# A Nanobody at the Surface of MazF

An arginine projects from a helix of MazF, the mRNA interferase of Piscirickettsia salmonis, with charged neighbours on one side and a hydrophobic patch on the other. This was the site for our nanobody. Every statement about binding here, like every structure, comes from computation rather than experiment.

The target sequence: MNKVPERGDIIFLSLDPTLGSEQRGNRPFLVLTSKPYNLKVGLVTGCPVTSKIKGYPFEVELPKNNSVHGAVLVNQLTTKDFRARGWNHADKLDKKSLERVQGLIDVMLKG

The starting nanobody: DVQLVESGGGLVQAGGSLRLSCAASGFTLSPPYMYWGRQAPGKGREWVSDIIVKTNRIYYASSVKGRFTISRDNAKNTLYLQMNNLKPEDTALYYCVKYFHRGGELHSVWGQGTQVTVSS

Backbone model:
């Protein structure tokens, strides 16, 4: 598949042929950078999704009707190479939840 | 030193209402982010509702949406949580948190909490 991840996609980045996408510590990853940027640089920037919700303010819980469950860890912003690692699409985050993630990133980085 | 003091908790029957207040003292700057959380006995903390000040956006946990309303009074530096149609599962210690920038760093201040007990 030659698709490029885009903002709002929830993806898996690990392709361990023995374990599939659910294992070796691989967490789902919310993409925040735009498709044109991601395509040009071969990278995505975003936040991991955890199933272990602790009630922290920088956790954005995914809607219950999403197929991926858990919360976005907004304070764990990082960049991943999606070309080197391979990836598959798992879900899409709704506009309202994505807006909240962005707003909390702004608080964390800018105030 | 900045302190947050929650009030308005108490014992209430299921279906009832309470209004929680979180007053700040010793600090006058408007924080960019503030929220209510709660912790039931023997359980982890649960985020309940927040305000992102720059965009004036308000969000709610699914368990309280439609029943709880967060608001604030900037002149009084006070955060509110109106809780309607209370259920026994809303029983918890409710606490407020305000985040603010000081000296180029993001800081948080936590209140001690106010107990809400909803009898069935």
């Amino acid at each position: 598949m030659n698709k490029v991840p885009e903002r709002g996609d929830i993806i898996f980045l690990s392709l361990d042929p023995t374990l599939g996408s659910e294992q070796r510590g691989n967490r789902p990853f919310l993409v925040l950078t735009s498709k044109p940027y991601n395509l040009k640089v071969g990278l995505v920037t975003g936040c991991p999704v955890t199933s272990k919700i602790k009630g922290y303010p920088f956790e954005v819980e995914l809607p219950k009707n999403n197929s991926v469950h858990g919360a976005v860890l907004v304070n764990q912003l990082t960049t991943k190479d999606f070309r080197a690692r391979g990836w598959n699409h798992a879900d899409k985050l709704d506009k309202k939840s994505l807006e909240r993630v962005q707003g909390l990133i702004d608080v964390m980085l800018k105030g | 030193d900045v302190q947050l003091v929650e009030s308005g908790g108490g014992l209430v029957q299921a279906g009832g209402s309470l209004r929680l207040s979180c007053a700040a003292s010793g600090f006058t700057l408007s924080p960019p982010y503030m929220y209510w959380g709660r912790q039931a006995p023997g359980k982890g903390r649960e985020w309940v509702s927040d305000i992102i000040v720059k965009t004036n956006r308000i969000y709610y946990a699914s368990s309280v949406k439609g029943r709880f309303t967060i608001s604030r009074d900037n002149a009084k530096n006070t955060l509110y949580l109106q809780m309607n149609n209370l259920k026994p599962e809303d029983t918890a210690l409710y606490y407020c948190v305000k985040y603010f920038h000081r000296g180029g760093e993001l800081h948080s201040v936590w209140g001690q909490g106010t107990q809400v007990t909803v009898s069935s």

Numbering runs sequentially along each chain, without an antibody scheme. That arginine, target Arg100, formed a salt bridge with binder Asp50 in CDR2, while CDR1 and CDR3 covered target Pro57, Phe58, Leu104 and Val107. Each round made replacements in the binder, starting from the best design so far.

## Round 1

Tyr33Asp/Tyr59Asp was predicted to diminish binding. Binder Tyr33 had rested against target Pro57, Leu104 and Val107, and binder Tyr59 against target Arg100. The variant could not be placed reliably, perhaps because a carboxylate is costly to bury among hydrophobic groups.

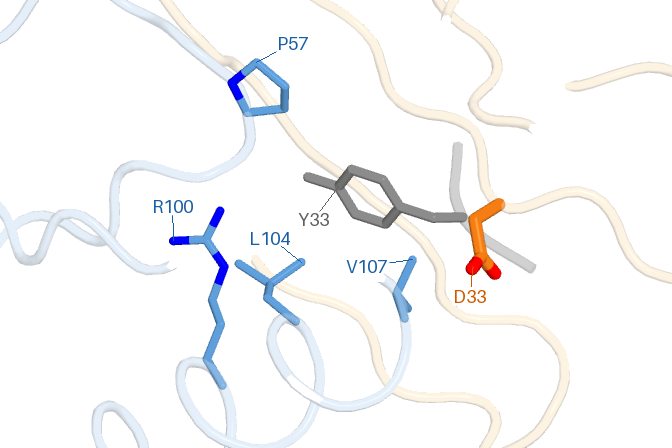
Tyr33Asp overlaid on the earlier pose, with the old side chain gray, the new one orange, and target Pro57, Arg100, Leu104 and Val107 blue. Each close-up shows one of several predicted models, with close polar atoms joined by dashes; some don't hold up in repeat predictions, and the text doesn't count them.

## Round 2

With Tyr33Val/Tyr35Leu, predicted binding was weaker. Both tyrosines had touched target Pro57, and no dependable arrangement emerged without them. Hydrophobic character alone apparently could not substitute for their rings.

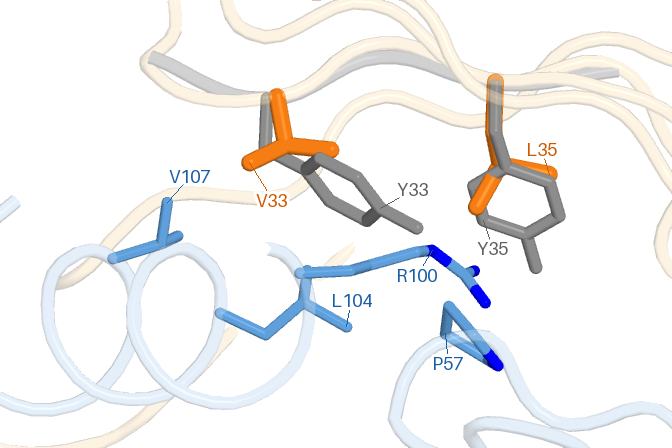
Tyr33Val/Tyr35Leu overlaid on the earlier pose, beside target Pro57, Arg100, Leu104 and Val107.

## Round 3

Lys54Ser/Thr55Gly left predicted binding about the same. Serine removed a positive charge near target Lys110, and binder position 55 made no lasting contact either way. However, binder Arg57 lost its salt bridge to target Glu99, possibly cancelling any relief. The starting design stayed.

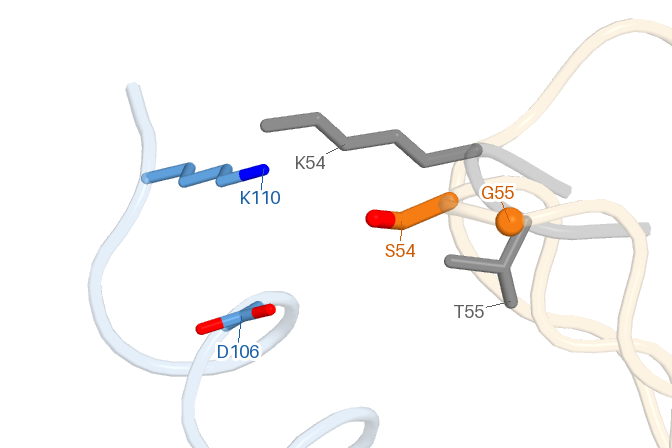
Lys54Ser/Thr55Gly near target Asp106 and Lys110.

## Round 4

Asp50Leu/Leu106Phe weakened predicted binding. It removed the salt bridge to target Arg100 and enlarged the side chain against target Phe58. Either could have been responsible, as the variant's placement was uncertain.

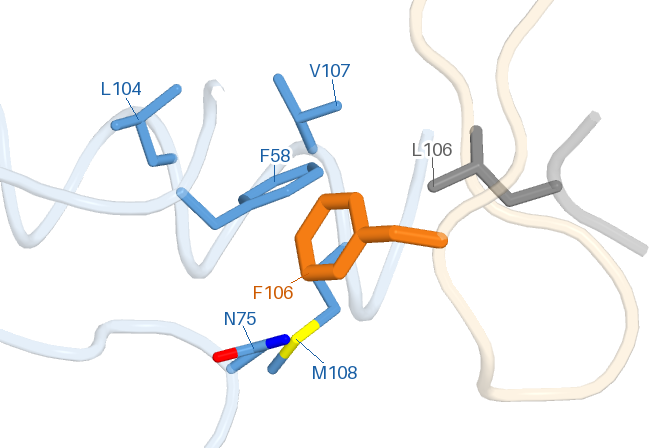
Leu106Phe overlaid on the earlier pose, among target Phe58, Leu104, Val107 and Met108.

## Round 5

Ile52Tyr/Tyr59Arg was predicted to diminish binding. Binder Ile52 had fitted against Gly103 and Leu104 on the target helix, where tyrosine may be too bulky, and the new arginine risked repelling target Arg100. No trustworthy model was available to separate these explanations.

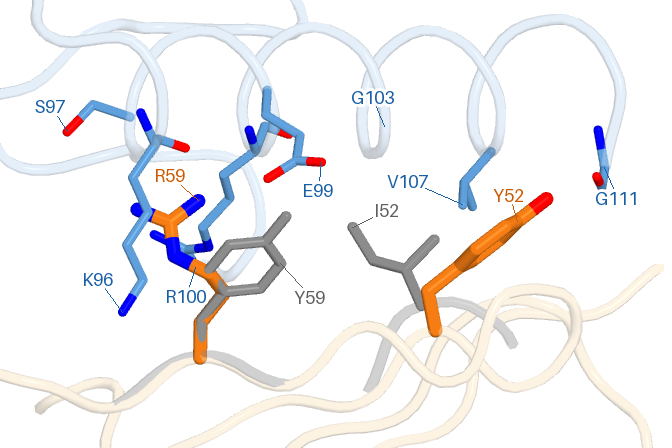
Ile52Tyr/Tyr59Arg overlaid on the earlier pose, along target Lys96, Glu99, Arg100 and Gly103.

## Round 6

For Tyr35Gly/Arg57Trp, predicted binding was weaker. Glycine gave up the ring against target Pro57, and tryptophan could not keep the salt bridge to target Glu99. The nanobody's position became unclear, and the starting design remained the best so far.

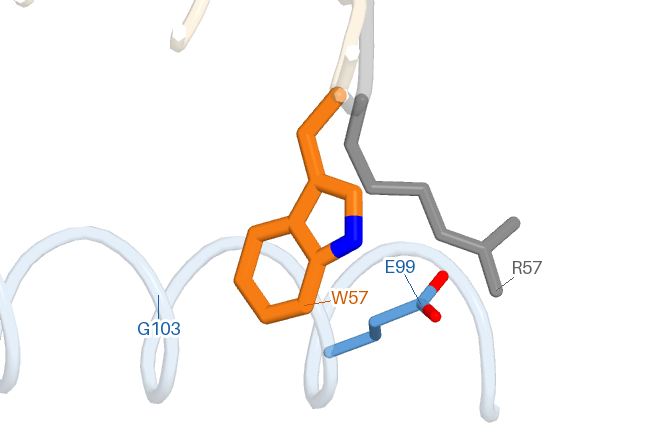
Arg57Trp overlaid on the earlier pose, near target Glu99 and Gly103.

## Round 7

Met34Asn/Arg57Lys was predicted to boost binding greatly, and both replacements were carried forward. Lysine kept the salt bridge to target Glu99 and also lay against that residue. Binder position 34 had no steady contact before or after, but its neighbours shifted: Tyr33 traded target Pro57 for Phe58, while Tyr35 gained contact with target Tyr56 and a hydrogen bond to the backbone of target Gly55. CDR1 may have settled more snugly, though neither replacement can take sole credit.

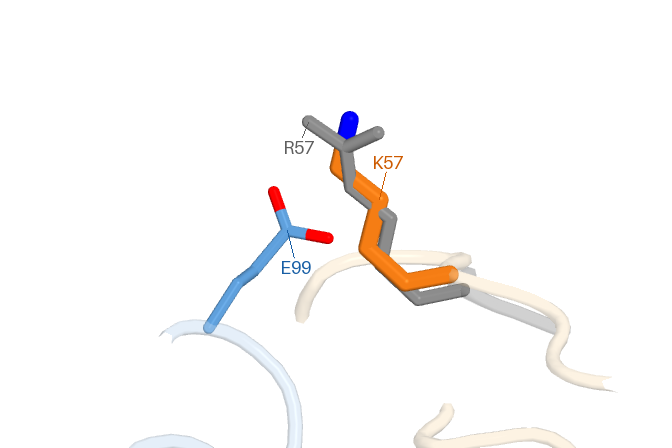
Arg57Lys beside target Glu99.

## Round 8

Tyr35Leu/His101Trp made predicted binding far weaker. Leucine could not supply the hydrogen bond to target Gly55, and tryptophan replaced a histidine bonded to the backbone of target Val107 and Lys110. Disturbing both anchors may explain why no reliable complex emerged.

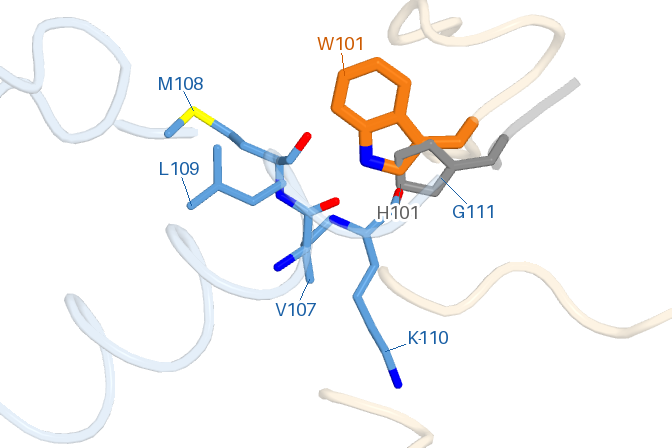
His101Trp overlaid on the earlier pose, against target Val107 through Gly111.

## Round 9

Val53Ile/Lys57Leu left predicted binding essentially unchanged and was not kept. Binder position 53 stayed out of steady contact, and leucine only grazed target Glu99. Binder Tyr59 moved its hydrogen bond from target Glu99 to the backbone of target Arg100. The lost salt bridge thus appeared dispensable.

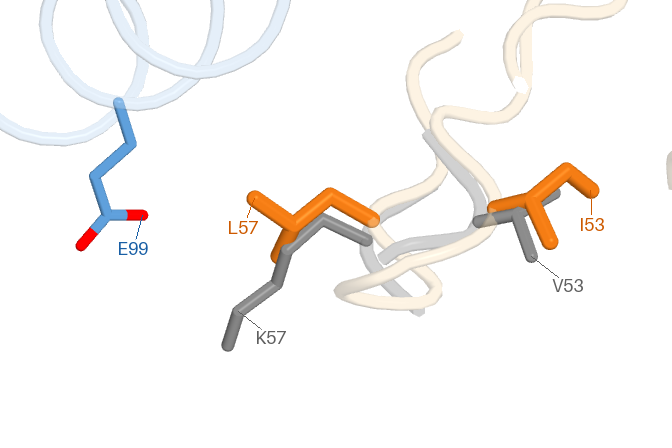
Val53Ile/Lys57Leu with target Glu99.

## Round 10

With Tyr33Phe/His101Gln, predicted binding was much weaker. Phenylalanine retained the ring that had met target Phe58, Leu104 and Val107, and glutamine can form hydrogen bonds, yet the variant found no convincing placement. The tyrosine's hydroxyl, the histidine's shape, or both may have mattered.

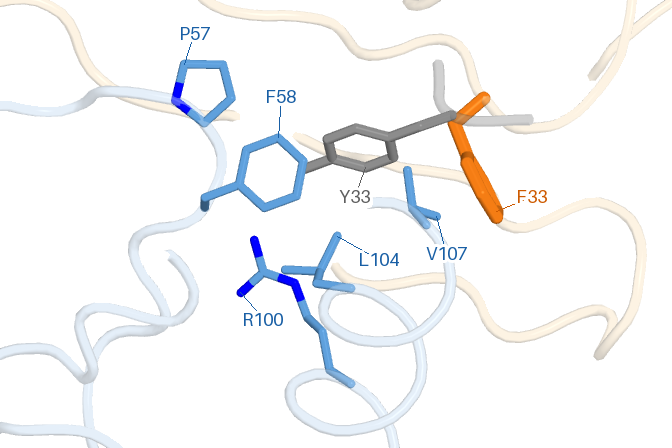
Tyr33Phe overlaid on the earlier pose, beside target Pro57, Phe58, Leu104 and Val107.

## Round 11

Lys57Leu/Ile58Thr was predicted to boost binding and became the best design so far. Leucine again only brushed target Glu99, threonine came into faint contact with target Lys96, and binder His101 gained a hydrogen bond to the backbone of target Gly111. Comparison with round 9 points toward the threonine, although that variant also carried Val53Ile, and so light a contact explains little.

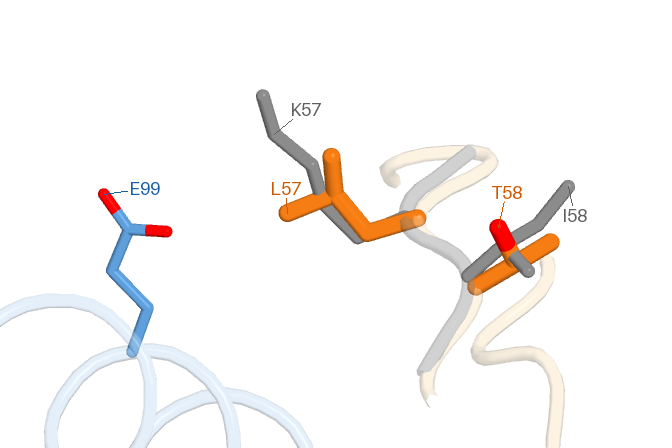
Lys57Leu/Ile58Thr with target Glu99.

## Round 12

Tyr33Trp/Leu106Phe was predicted to diminish binding sharply. Both original residues had leaned on target Phe58, so enlarging them together may have overcrowded the patch. The model was too uncertain to confirm this.

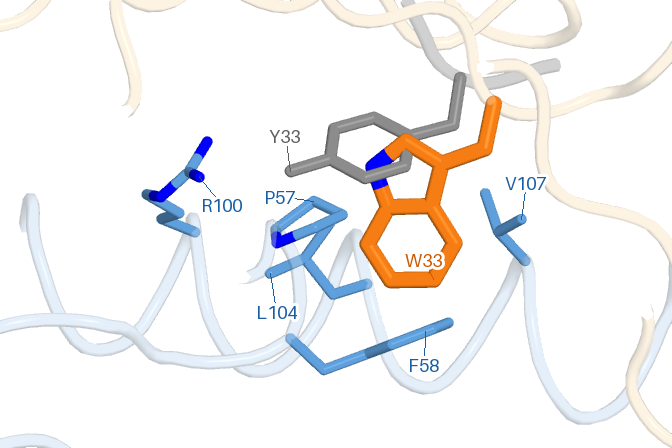
Tyr33Trp among target Pro57, Phe58, Leu104 and Val107.

## Round 13

After Tyr33Met/His101Ser, predicted binding was far weaker. Flexible methionine replaced the flat ring on the hydrophobic patch, and serine was probably too short to reach the backbone of target Val107 and Gly111 as histidine had. New contacts could not be assigned.

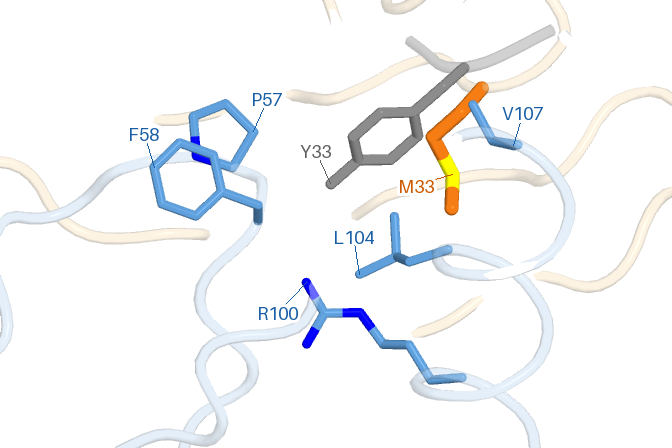
Tyr33Met beside target Pro57, Phe58, Leu104 and Val107.

## Round 14

Pro32Lys/Tyr99Phe made predicted binding stronger and was carried forward. Lysine touched target Val107 as proline had, and phenylalanine kept tyrosine's contacts with target Pro57 and Phe58. The contacts therefore did not explain the gain. Shedding a hydroxyl in nonpolar surroundings could have helped, as could freeing the loop from proline.

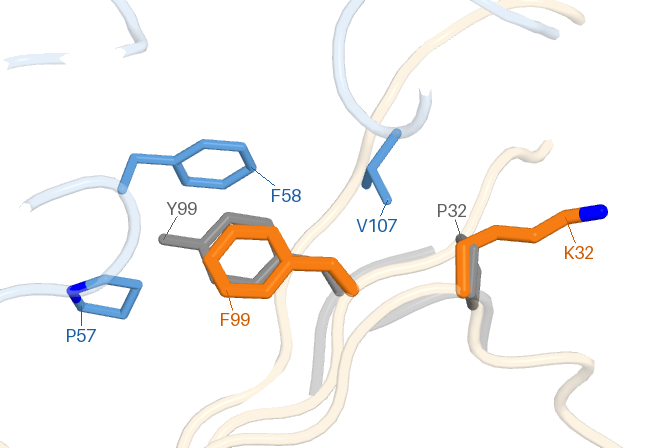
Pro32Lys/Tyr99Phe against target Pro57, Phe58 and Val107.

## Round 15

Ile52Thr/His101Asn was predicted to diminish binding greatly. Threonine offered less hydrophobic surface to target Arg100, Gly103 and Leu104, while asparagine may have missed histidine's hydrogen bond to the backbone of target Val107. The binding geometry remained unresolved.

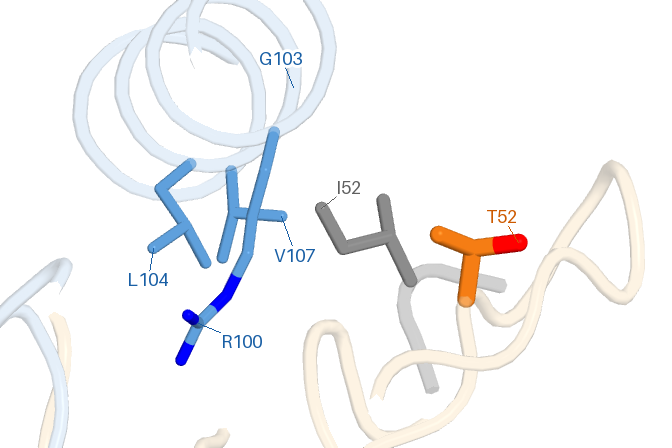
Ile52Thr overlaid on the earlier pose, along target Arg100, Gly103, Leu104 and Val107.

## Round 16

Tyr35Glu/Thr58Asp left predicted binding much weaker, with no credible arrangement of the complex. Binder Thr58 had only skimmed target Lys96, whereas binder Tyr35 had engaged target Gly55, Tyr56 and Pro57. Exchanging that ring for a charge seems the likelier cause.

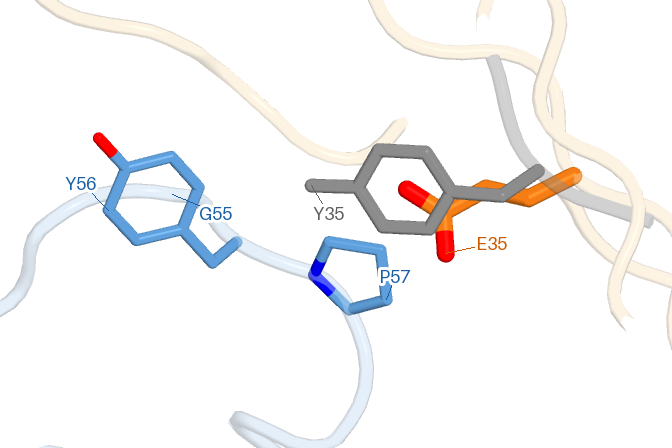
Tyr35Glu at target Gly55, Tyr56 and Pro57.

## Round 17

With Tyr59Asp/Leu106Met, predicted binding was weaker. Yet aspartate formed salt bridges with target Lys96 and Arg100, methionine reached target Val107 and Met108 as well as Phe58, and binder Leu57 gained contact with target Arg100. Perhaps these did not repay the loss of tyrosine's ring and its hydrogen bond to target Glu99, since charges must shed water to pair.

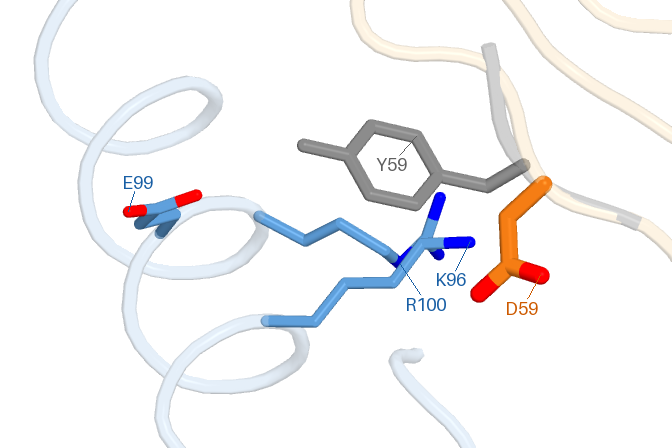
Tyr59Asp with target Lys96, Glu99 and Arg100.

## What this target wants

The overall best design came from round 14, with far stronger predicted binding than the start and a confidently modelled interface. It carried Pro32Lys/Met34Asn/Arg57Leu/Ile58Thr/Tyr99Phe.

Its sequence: DVQLVESGGGLVQAGGSLRLSCAASGFTLSPKYNYWGRQAPGKGREWVSDIIVKTNLTYYASSVKGRFTISRDNAKNTLYLQMNNLKPEDTALYYCVKFFHRGGELHSVWGQGTQVTVSS

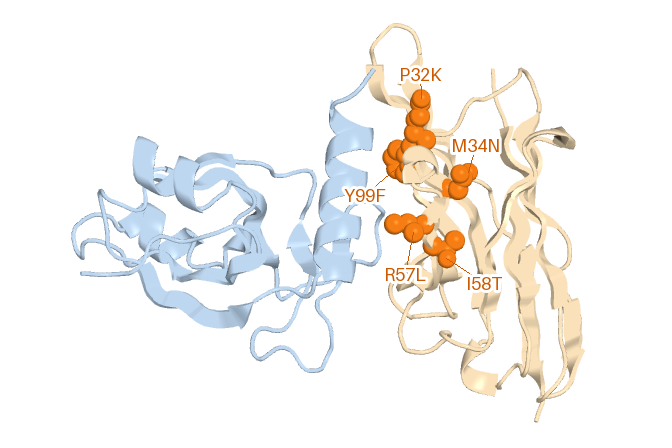
The final complex, with the target pale blue, the binder pale orange and the side chains that differ from the start as orange spheres.

The predictions favored aromatic and hydrophobic cover around target Pro57 and Phe58, supplied by binder Tyr33, Tyr35, Phe99 and Leu106, with framework Arg45 and Trp110 lying against the same loop. They also favored hydrogen bonds to the target backbone from binder Tyr35 and His101. Around target Arg100, the preferred binder residues were acidic Asp50, aliphatic Ile52, and aromatic Trp47 and Tyr59.

There was more freedom at binder positions 32, 34, 57 and 58, and position 57 did not need a charge. The predictions disfavored pairs that replaced an interface tyrosine with an acid, added bulk at binder positions 52 or 106, or altered Tyr33, Tyr35 or His101 in any of the ways tried. Because replacements always came in pairs, these individual preferences remain inferences, but together they favor preserving that core and varying the residues around it.